Engineer: How does a small binder grip a helical surface where greasy side chains and glycines lie among charges? The target is a bacterial TIGR02391 family protein.

Target sequence: MRNVHPSLPPKVRKLFDDGHYAEATFEAFKYLDKLVSRHSGFKDSGYKLMMAALDGDQTGKPRIQLTPLNEVSEVDEQKGFRFVFAGSVWAIRNPRGHEHSVNDDIDTCLDHLGFISMLIRRLESAGYV

Starting minibinder, our first reference: RLSLEEQSKLLAERFQEIMKDNGFSMDDDDIDPSDMTKIMTELMKEFREIFDEYYEEEEEEAS

Here is the predicted structure of the unmutated complex.
Amino acid sequence: MRNVHPSLPPKVRKLFDDGHYAEATFEAFKYLDKLVSRHSGFKDSGYKLMMAALDGDQTGKPRIQLTPLNEVSEVDEQKGFRFVFAGSVWAIRNPRGHEHSVNDDIDTCLDHLGFISMLIRRLESAGYV
Amino acid sequence: RLSLEEQSKLLAERFQEIMKDNGFSMDDDDIDPSDMTKIMTELMKEFREIFDEYYEEEEEEAS
Repeated sequence: MRNVHPSLPPKVRKLFDDGHYAEATFEAFKYLDKLVSRHSGFKDSGYKLMMAALDGDQTGKPRIQLTPLNEVSEVDEQKGFRFVFAGSVWAIRNPRGHEHSVNDDIDTCLDHLGFISMLIRRLESAGYV
Repeated sequence: RLSLEEQSKLLAERFQEIMKDNGFSMDDDDIDPSDMTKIMTELMKEFREIFDEYYEEEEEEAS
């Protein structure tokens, strides 16, 4: 497993090693969900959590602030990542929470785990460990 | 060769292009799941290209 964040629970690796690729991806998203919920203070989950936690233009500071929000490009990056976090839940996590609908191969799972790991690292670079 | 910060910025730029190409704005709150799935599928391709640059084809055999 190449670019996988070490904070992901051991169960993710076990599922991956056992060939349960969609389940490994879903489990990794559960961790991301928990991380965002903890740091934002919101008790929502999934898409709604991500959209609310990274919302950068409502009533001042977002609960999860990834960029300084001083320049247009920084505001745009914040808004983009809000949708990236929320969209990955809809596009990747949610289909894999359904019983028999997805049969991933190893490369697809590695892409998902690498992507989730990048999101975790992006949170860390902004101070959210 | 890209740093994490450069990768993050590049990914965000590609995402904005994908949104625009699909007729969506960052201010749209009502993107339905099928449209979001399409957008994220395209974004995963961009993500793979960025990472593939570091891990492109391991055809080099160990000497």

Analyst: It has to cover nonpolar patches without stranding charged groups away from water. All structures and binding effects here are computed, so they may be mistaken.

Engineer: Binder Phe15, in helix 1, rests on target Gly80, Phe83 and Val84. Would Phe15 to Tyr be preferred?

Analyst: No, the reference is predicted to bind better. The mutant has no reliable pose, but a hydroxyl may be costly against this nonpolar patch.

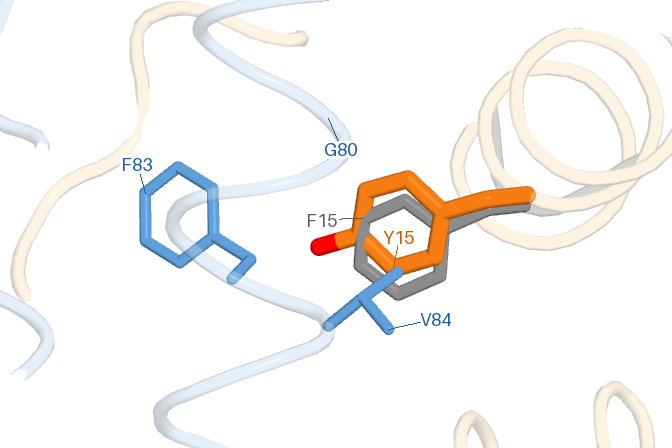
Phe15 to Tyr near Gly80, Phe83 and Val84, with the old side chain gray, the new orange and target residues blue. Each close-up shows one of several predicted models, with close polar atoms joined by dashes; the discussion ignores those that don't recur across predictions.

Engineer: Could Leu11 to Val, Asp29 to Asn and Asp32 to Gln boost affinity? Leu11 grazes target Phe81 and Phe115, Asp29 pairs with target Arg82, and Asp32 skims target Trp90.

Analyst: No, predicted binding stays level. Val11 meets target Met118, Gln32 still skims Trp90, and Asn29 loses the salt bridge. That bridge may matter little, though the substitutions could offset one another.

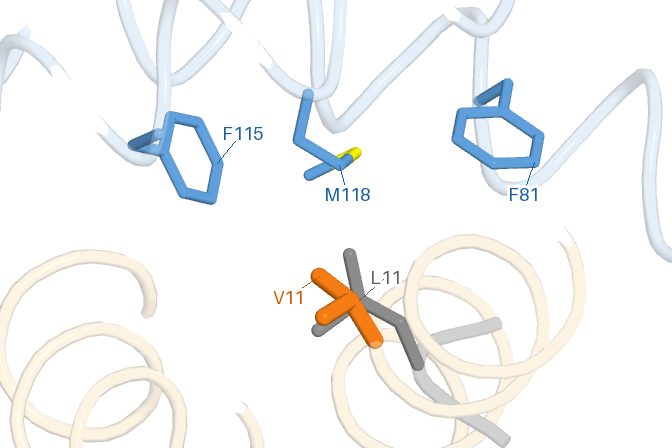
Leu11 to Val beside target Phe81, Phe115 and Met118.

Engineer: Is Phe15 to Lys, over the same target Gly80, Phe83 and Val84, stronger or weaker?

Analyst: Far weaker in the prediction, with no trustworthy pose. Burying a charge there probably costs even more than burying a hydroxyl.

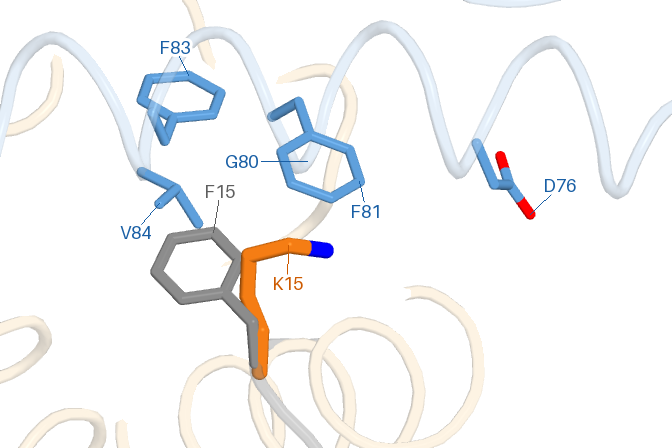
Phe15 to Lys near target Gly80, Phe83 and Val84.

Engineer: My budget covers only improvements. Do Leu11 to Phe, Ala12 to His and Arg48 to Phe qualify? Leu11 grazes target Phe81 and Phe115, Ala12 touches target Glu77 and Phe81, and Arg48 pairs with target Asp111.

Analyst: They don't; predicted binding falls, and the pose is uncertain. Crowding along helix 1 or losing the charge pair could be responsible, but this mutant cannot separate them.

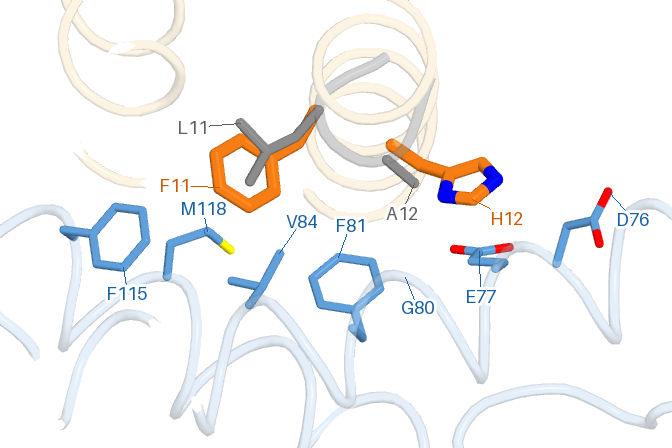
Leu11 to Phe and Ala12 to His near target Glu77, Phe81 and Phe115.

Engineer: Binder loop residue Asp27 forms a salt bridge with target Lys79. Would Asp27 to Tyr be favored?

Analyst: No, neither is predicted to bind better. The ring lies against Lys79, perhaps compensating for the lost charge pair. Binder Asp29 also releases target Arg82, again without apparent cost.

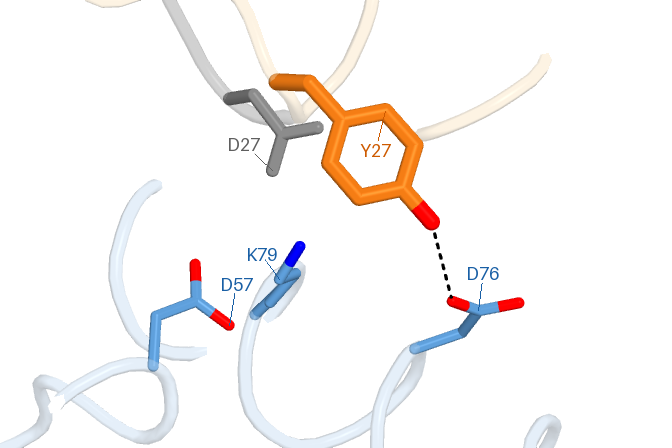
Asp27 to Tyr near target Asp76 and Lys79.

Engineer: Could Phe15 to Leu, again facing target Gly80, Phe83 and Val84, raise affinity?

Analyst: Yes, it is predicted to, and this becomes the reference. Leu15 keeps only the Gly80 contact, and binder Leu43 leaves target Val84, so added contact doesn't explain it. A smaller, wholly nonpolar side chain may let the helices settle more comfortably.

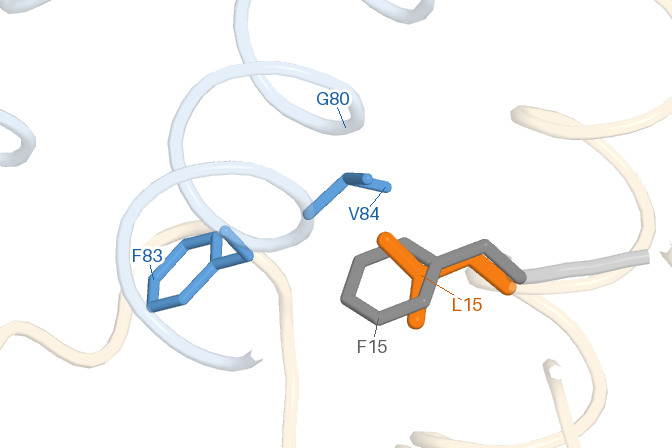
Phe15 to Leu beside target Gly80, Phe83 and Val84.

Engineer: Binder Pro33, early in helix 2, leans on target Trp90. Is Pro33 to Lys stronger or weaker?

Analyst: Stronger by prediction, so it carries forward. Lys33 also lies on Trp90, and binder Glu58 gains contact with target Arg2. Lysine's long chain and positive tip may suit an aromatic face, though removing proline also frees the backbone.

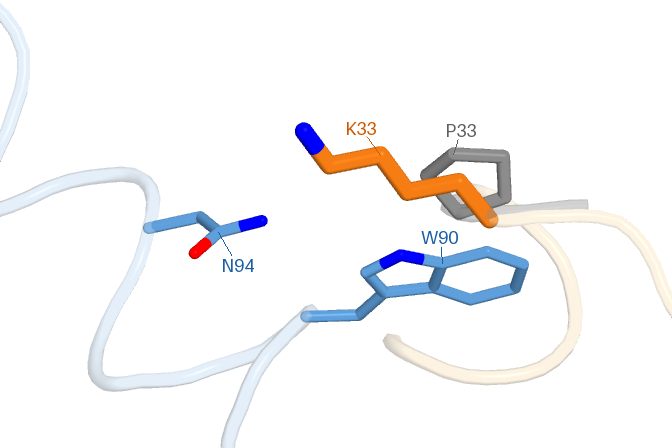
Pro33 to Lys near target Trp90 and Asn94.

Engineer: Do Lys9 to Arg, Gln16 to Lys and Met26 to Leu earn a place in my budget? On the target, Lys9 brushes Ser73 and Glu77, Gln16 brushes Asp76, and Met26 lies against Asp76, Lys79 and Phe83.

Analyst: They do; predicted binding rises, and all three join the reference. Arg9 touches Ser73 and forms a salt bridge with Glu77, Lys16 forms one with Asp76, and Leu26 keeps methionine's partners. Matching this acidic edge plausibly helps, but no single substitution can take the credit.

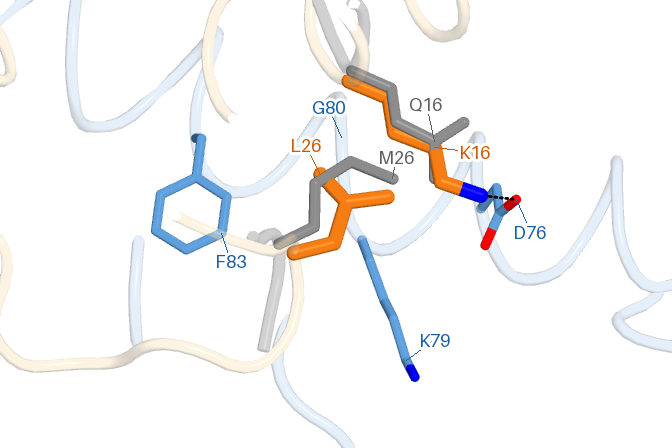
Met26 to Leu and Gln16 to Lys near target Asp76, Lys79 and Phe83.

Engineer: Binder Phe47, in helix 2, covers target Gly114, Phe115 and Met118. Would Phe47 to Tyr be preferred?

Analyst: No, the model favors the reference. The tyrosine hydrogen bonds to the backbone of Gly114 and Phe115, but binder Met40 loses Phe115 and binder Tyr54 loses its backbone hydrogen bond to target Asn3. The new bonds may not repay dehydrating the hydroxyl and disturbing its neighbors.

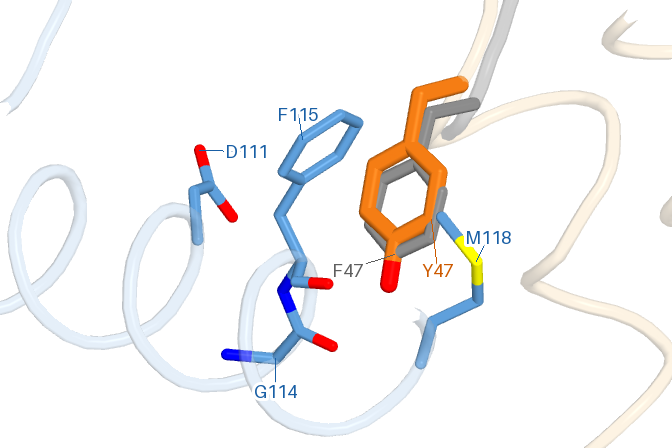
Phe47 to Tyr beside target Gly114, Phe115 and Met118.

Engineer: Could Asp27 to Glu, lengthening the partner of target Lys79, boost binding?

Analyst: No, it is expected to stay level. The salt bridge survives. With tyrosine also tolerated, this loop position seems undemanding.

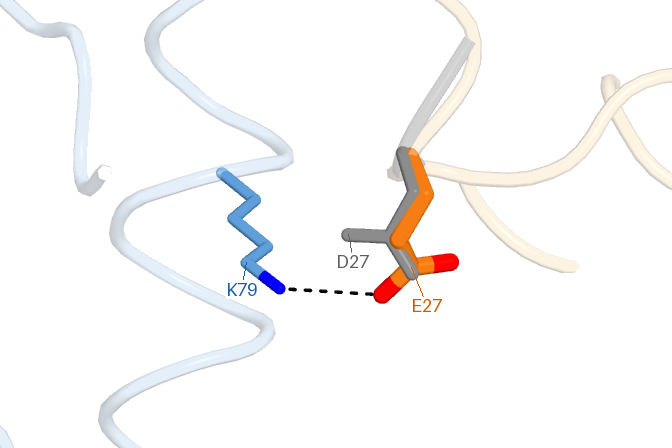
Asp27 to Glu beside target Lys79.

Engineer: Binder Met44, in helix 2, touches target Phe115. Is Met44 to Ser stronger or weaker?

Analyst: Weaker, as modelled. Serine makes no lasting contact, and binder Met40 loses Phe115 too. A short polar side chain probably leaves that ring poorly covered.

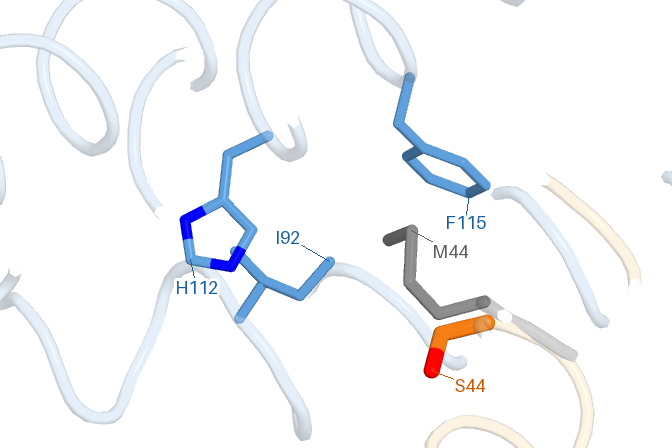
Met44 to Ser near target Ile92, His112 and Phe115.

Engineer: Is Phe47 to Tyr with Tyr55 to Arg and Glu58 to Ala worth funding? Phe47 covers target Gly114, Phe115 and Met118. In helix 3, Tyr55 hydrogen bonds to target Asp111 and Glu58 touches target Arg2.

Analyst: It isn't; computed binding goes down. The new tyrosine again bonds to the target backbone, Arg55 only skims target Asn3 and Leu110, and Ala58 has no stable partner. Phe47 to Tyr is unfavorable alone, so the other two cannot be judged separately.

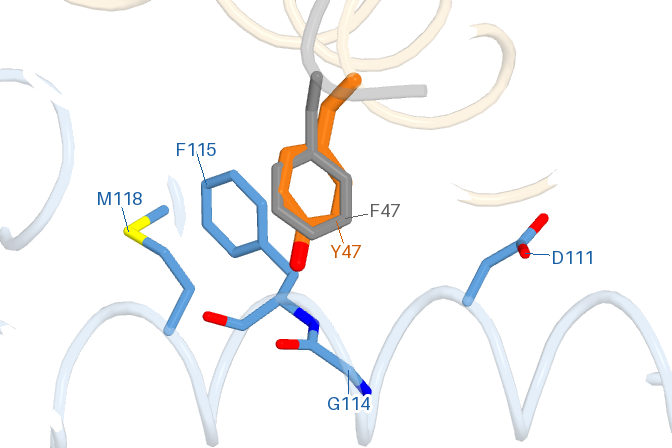
Phe47 to Tyr near target Asp111, Gly114, Phe115 and Met118.

Engineer: Binder Ala12 sits against target Glu77 and Phe81. Would Ala12 to Leu engage the target better?

Analyst: No, the reference is predicted to do better. Leucine adds contact with target Gly80, but binder Ser8 loses its hydrogen bond to target Arg122. Extra bulk may displace helix 1, which would also fit the earlier mutant containing His12.

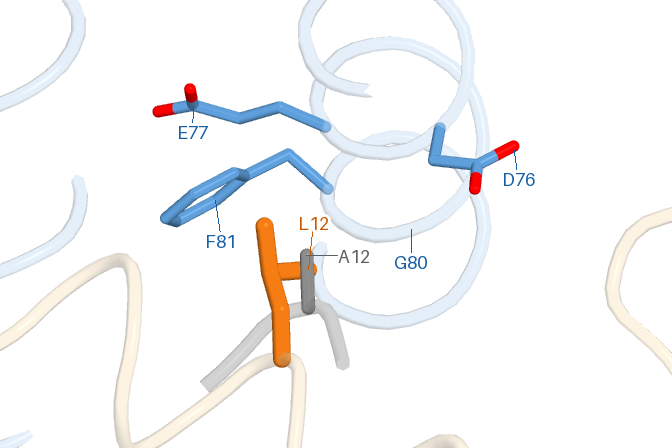
Ala12 to Leu beside target Glu77, Gly80 and Phe81.

Engineer: Could Ser8 to Glu, Leu11 to Met and Glu58 to Lys improve affinity? On the target, Ser8 touches Phe81 and hydrogen bonds to Arg122, Leu11 grazes Phe81 and Met118, and Glu58 touches Arg2.

Analyst: No, they are predicted to reduce it. Glu8 forms a salt bridge with Arg122, and Met11 reaches target Phe81, Val84, Phe115 and Met118. However, Lys58 leaves Arg2, while binder Phe51 loses Met118 and binder Tyr54 loses its bond to target Asn3. Those losses may outweigh the gains, with no one substitution clearly responsible.

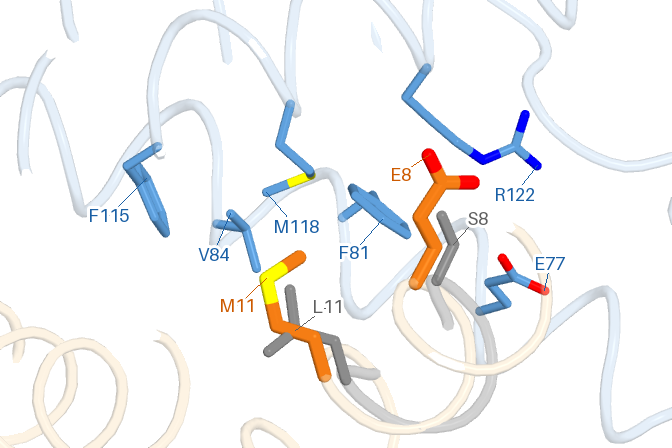
Ser8 to Glu and Leu11 to Met near target Phe81, Met118 and Arg122.

Engineer: Binder Glu5, early in helix 1, only brushes target Glu77. Is Glu5 to Arg stronger or weaker?

Analyst: Neither; the predictions are about on par. Arginine also just brushes Glu77, probably too loosely for the reversed charge to matter.

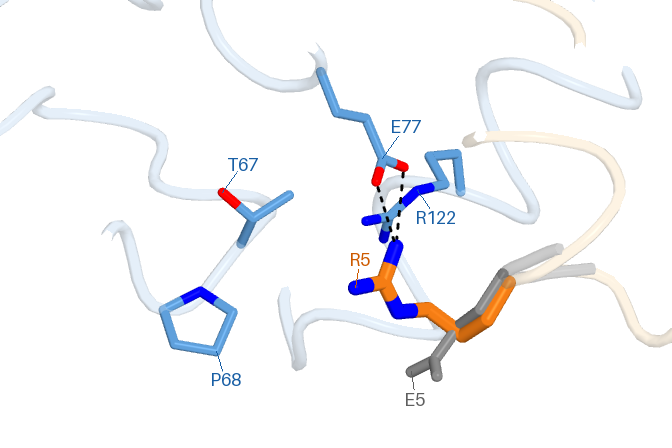
Glu5 to Arg near target Glu77 and Arg122.

Engineer: Does Phe47 to Leu, over target Gly114, Phe115 and Met118, qualify for my budget?

Analyst: It doesn't; predicted binding drops. Leucine retains only Phe115, and, as with tyrosine alone, binder Met40 and Tyr54 lose contacts. Glycine has no side chain, so it may leave a hollow that a flat, nonpolar ring fills best.

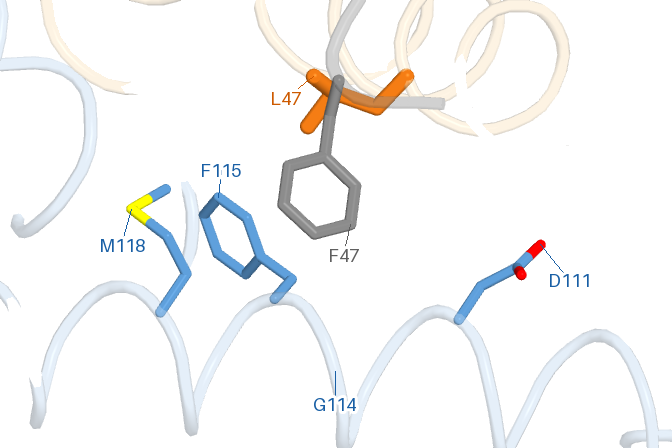
Phe47 to Leu beside target Gly114, Phe115 and Met118.

Engineer: Binder Glu61, in helix 3, has no regular target partner. Would Glu61 to Ala be preferred?

Analyst: No, neither has a predicted advantage. Alanine finds no partner either, as expected away from the interface.

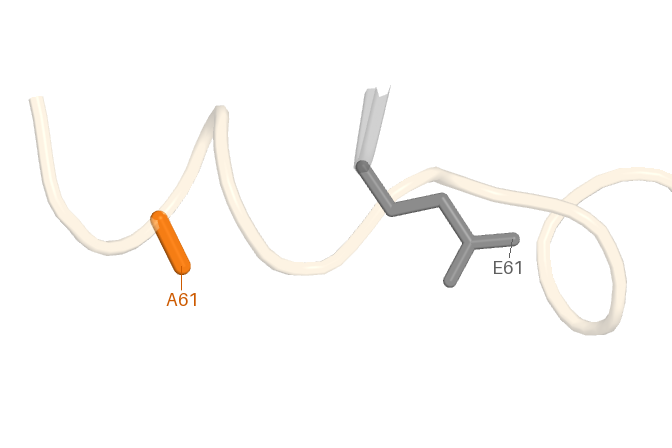
Glu61 to Ala, with the old binder laid onto the new pose and no target residue close enough to draw.

Engineer: Could Glu58 to Gln, where the binder touches target Arg2, boost binding?

Analyst: No, computed binding stays level. Glutamine only grazes Arg2, suggesting that this peripheral contact contributes little.

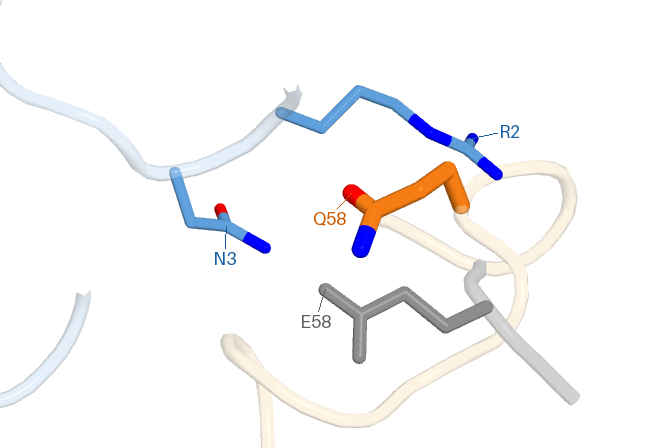
Glu58 to Gln near target Arg2 and Asn3, with the old binder laid onto the new pose.

Engineer: Which design comes out best overall?

Analyst: The one carrying Lys9 to Arg, Phe15 to Leu, Gln16 to Lys, Met26 to Leu and Pro33 to Lys. It is predicted to bind far better than the start, with a confidently modelled interface.

Final sequence: RLSLEEQSRLLAERLKEIMKDNGFSLDDDDIDKSDMTKIMTELMKEFREIFDEYYEEEEEEAS

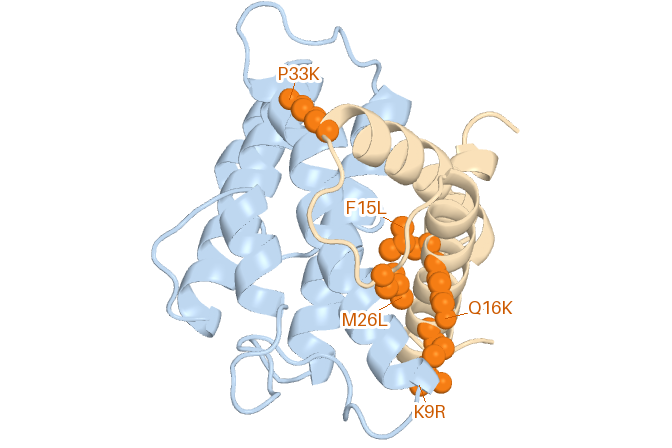
The final complex, with the target pale blue, the binder pale orange and side chains that differ from the start as orange spheres.

Engineer: So what does this target want from a binder?

Analyst: The predictions favor a closely fitted nonpolar center: binder Leu15 over target Gly80, a small Ala12 against target Phe81, Met44 on target Phe115, and Phe47 across target Gly114, Phe115 and Met118. Binder Met36 and Met40 extend that cover around target Gly87, though neither is varied here.

At the edges, they favor binder Lys33 on target Trp90 and, as a set with Leu26, Arg9 and Lys16 facing target Glu77 and Asp76. Binder positions 5, 27, 58 and 61 tolerate the single substitutions tried.

They disfavor polar or charged groups at binder position 15, bulk at 12, a short polar residue at 44, and either a hydroxyl or a smaller side chain at 47. An added contact is no guarantee of better predicted binding, especially when others are lost to make room.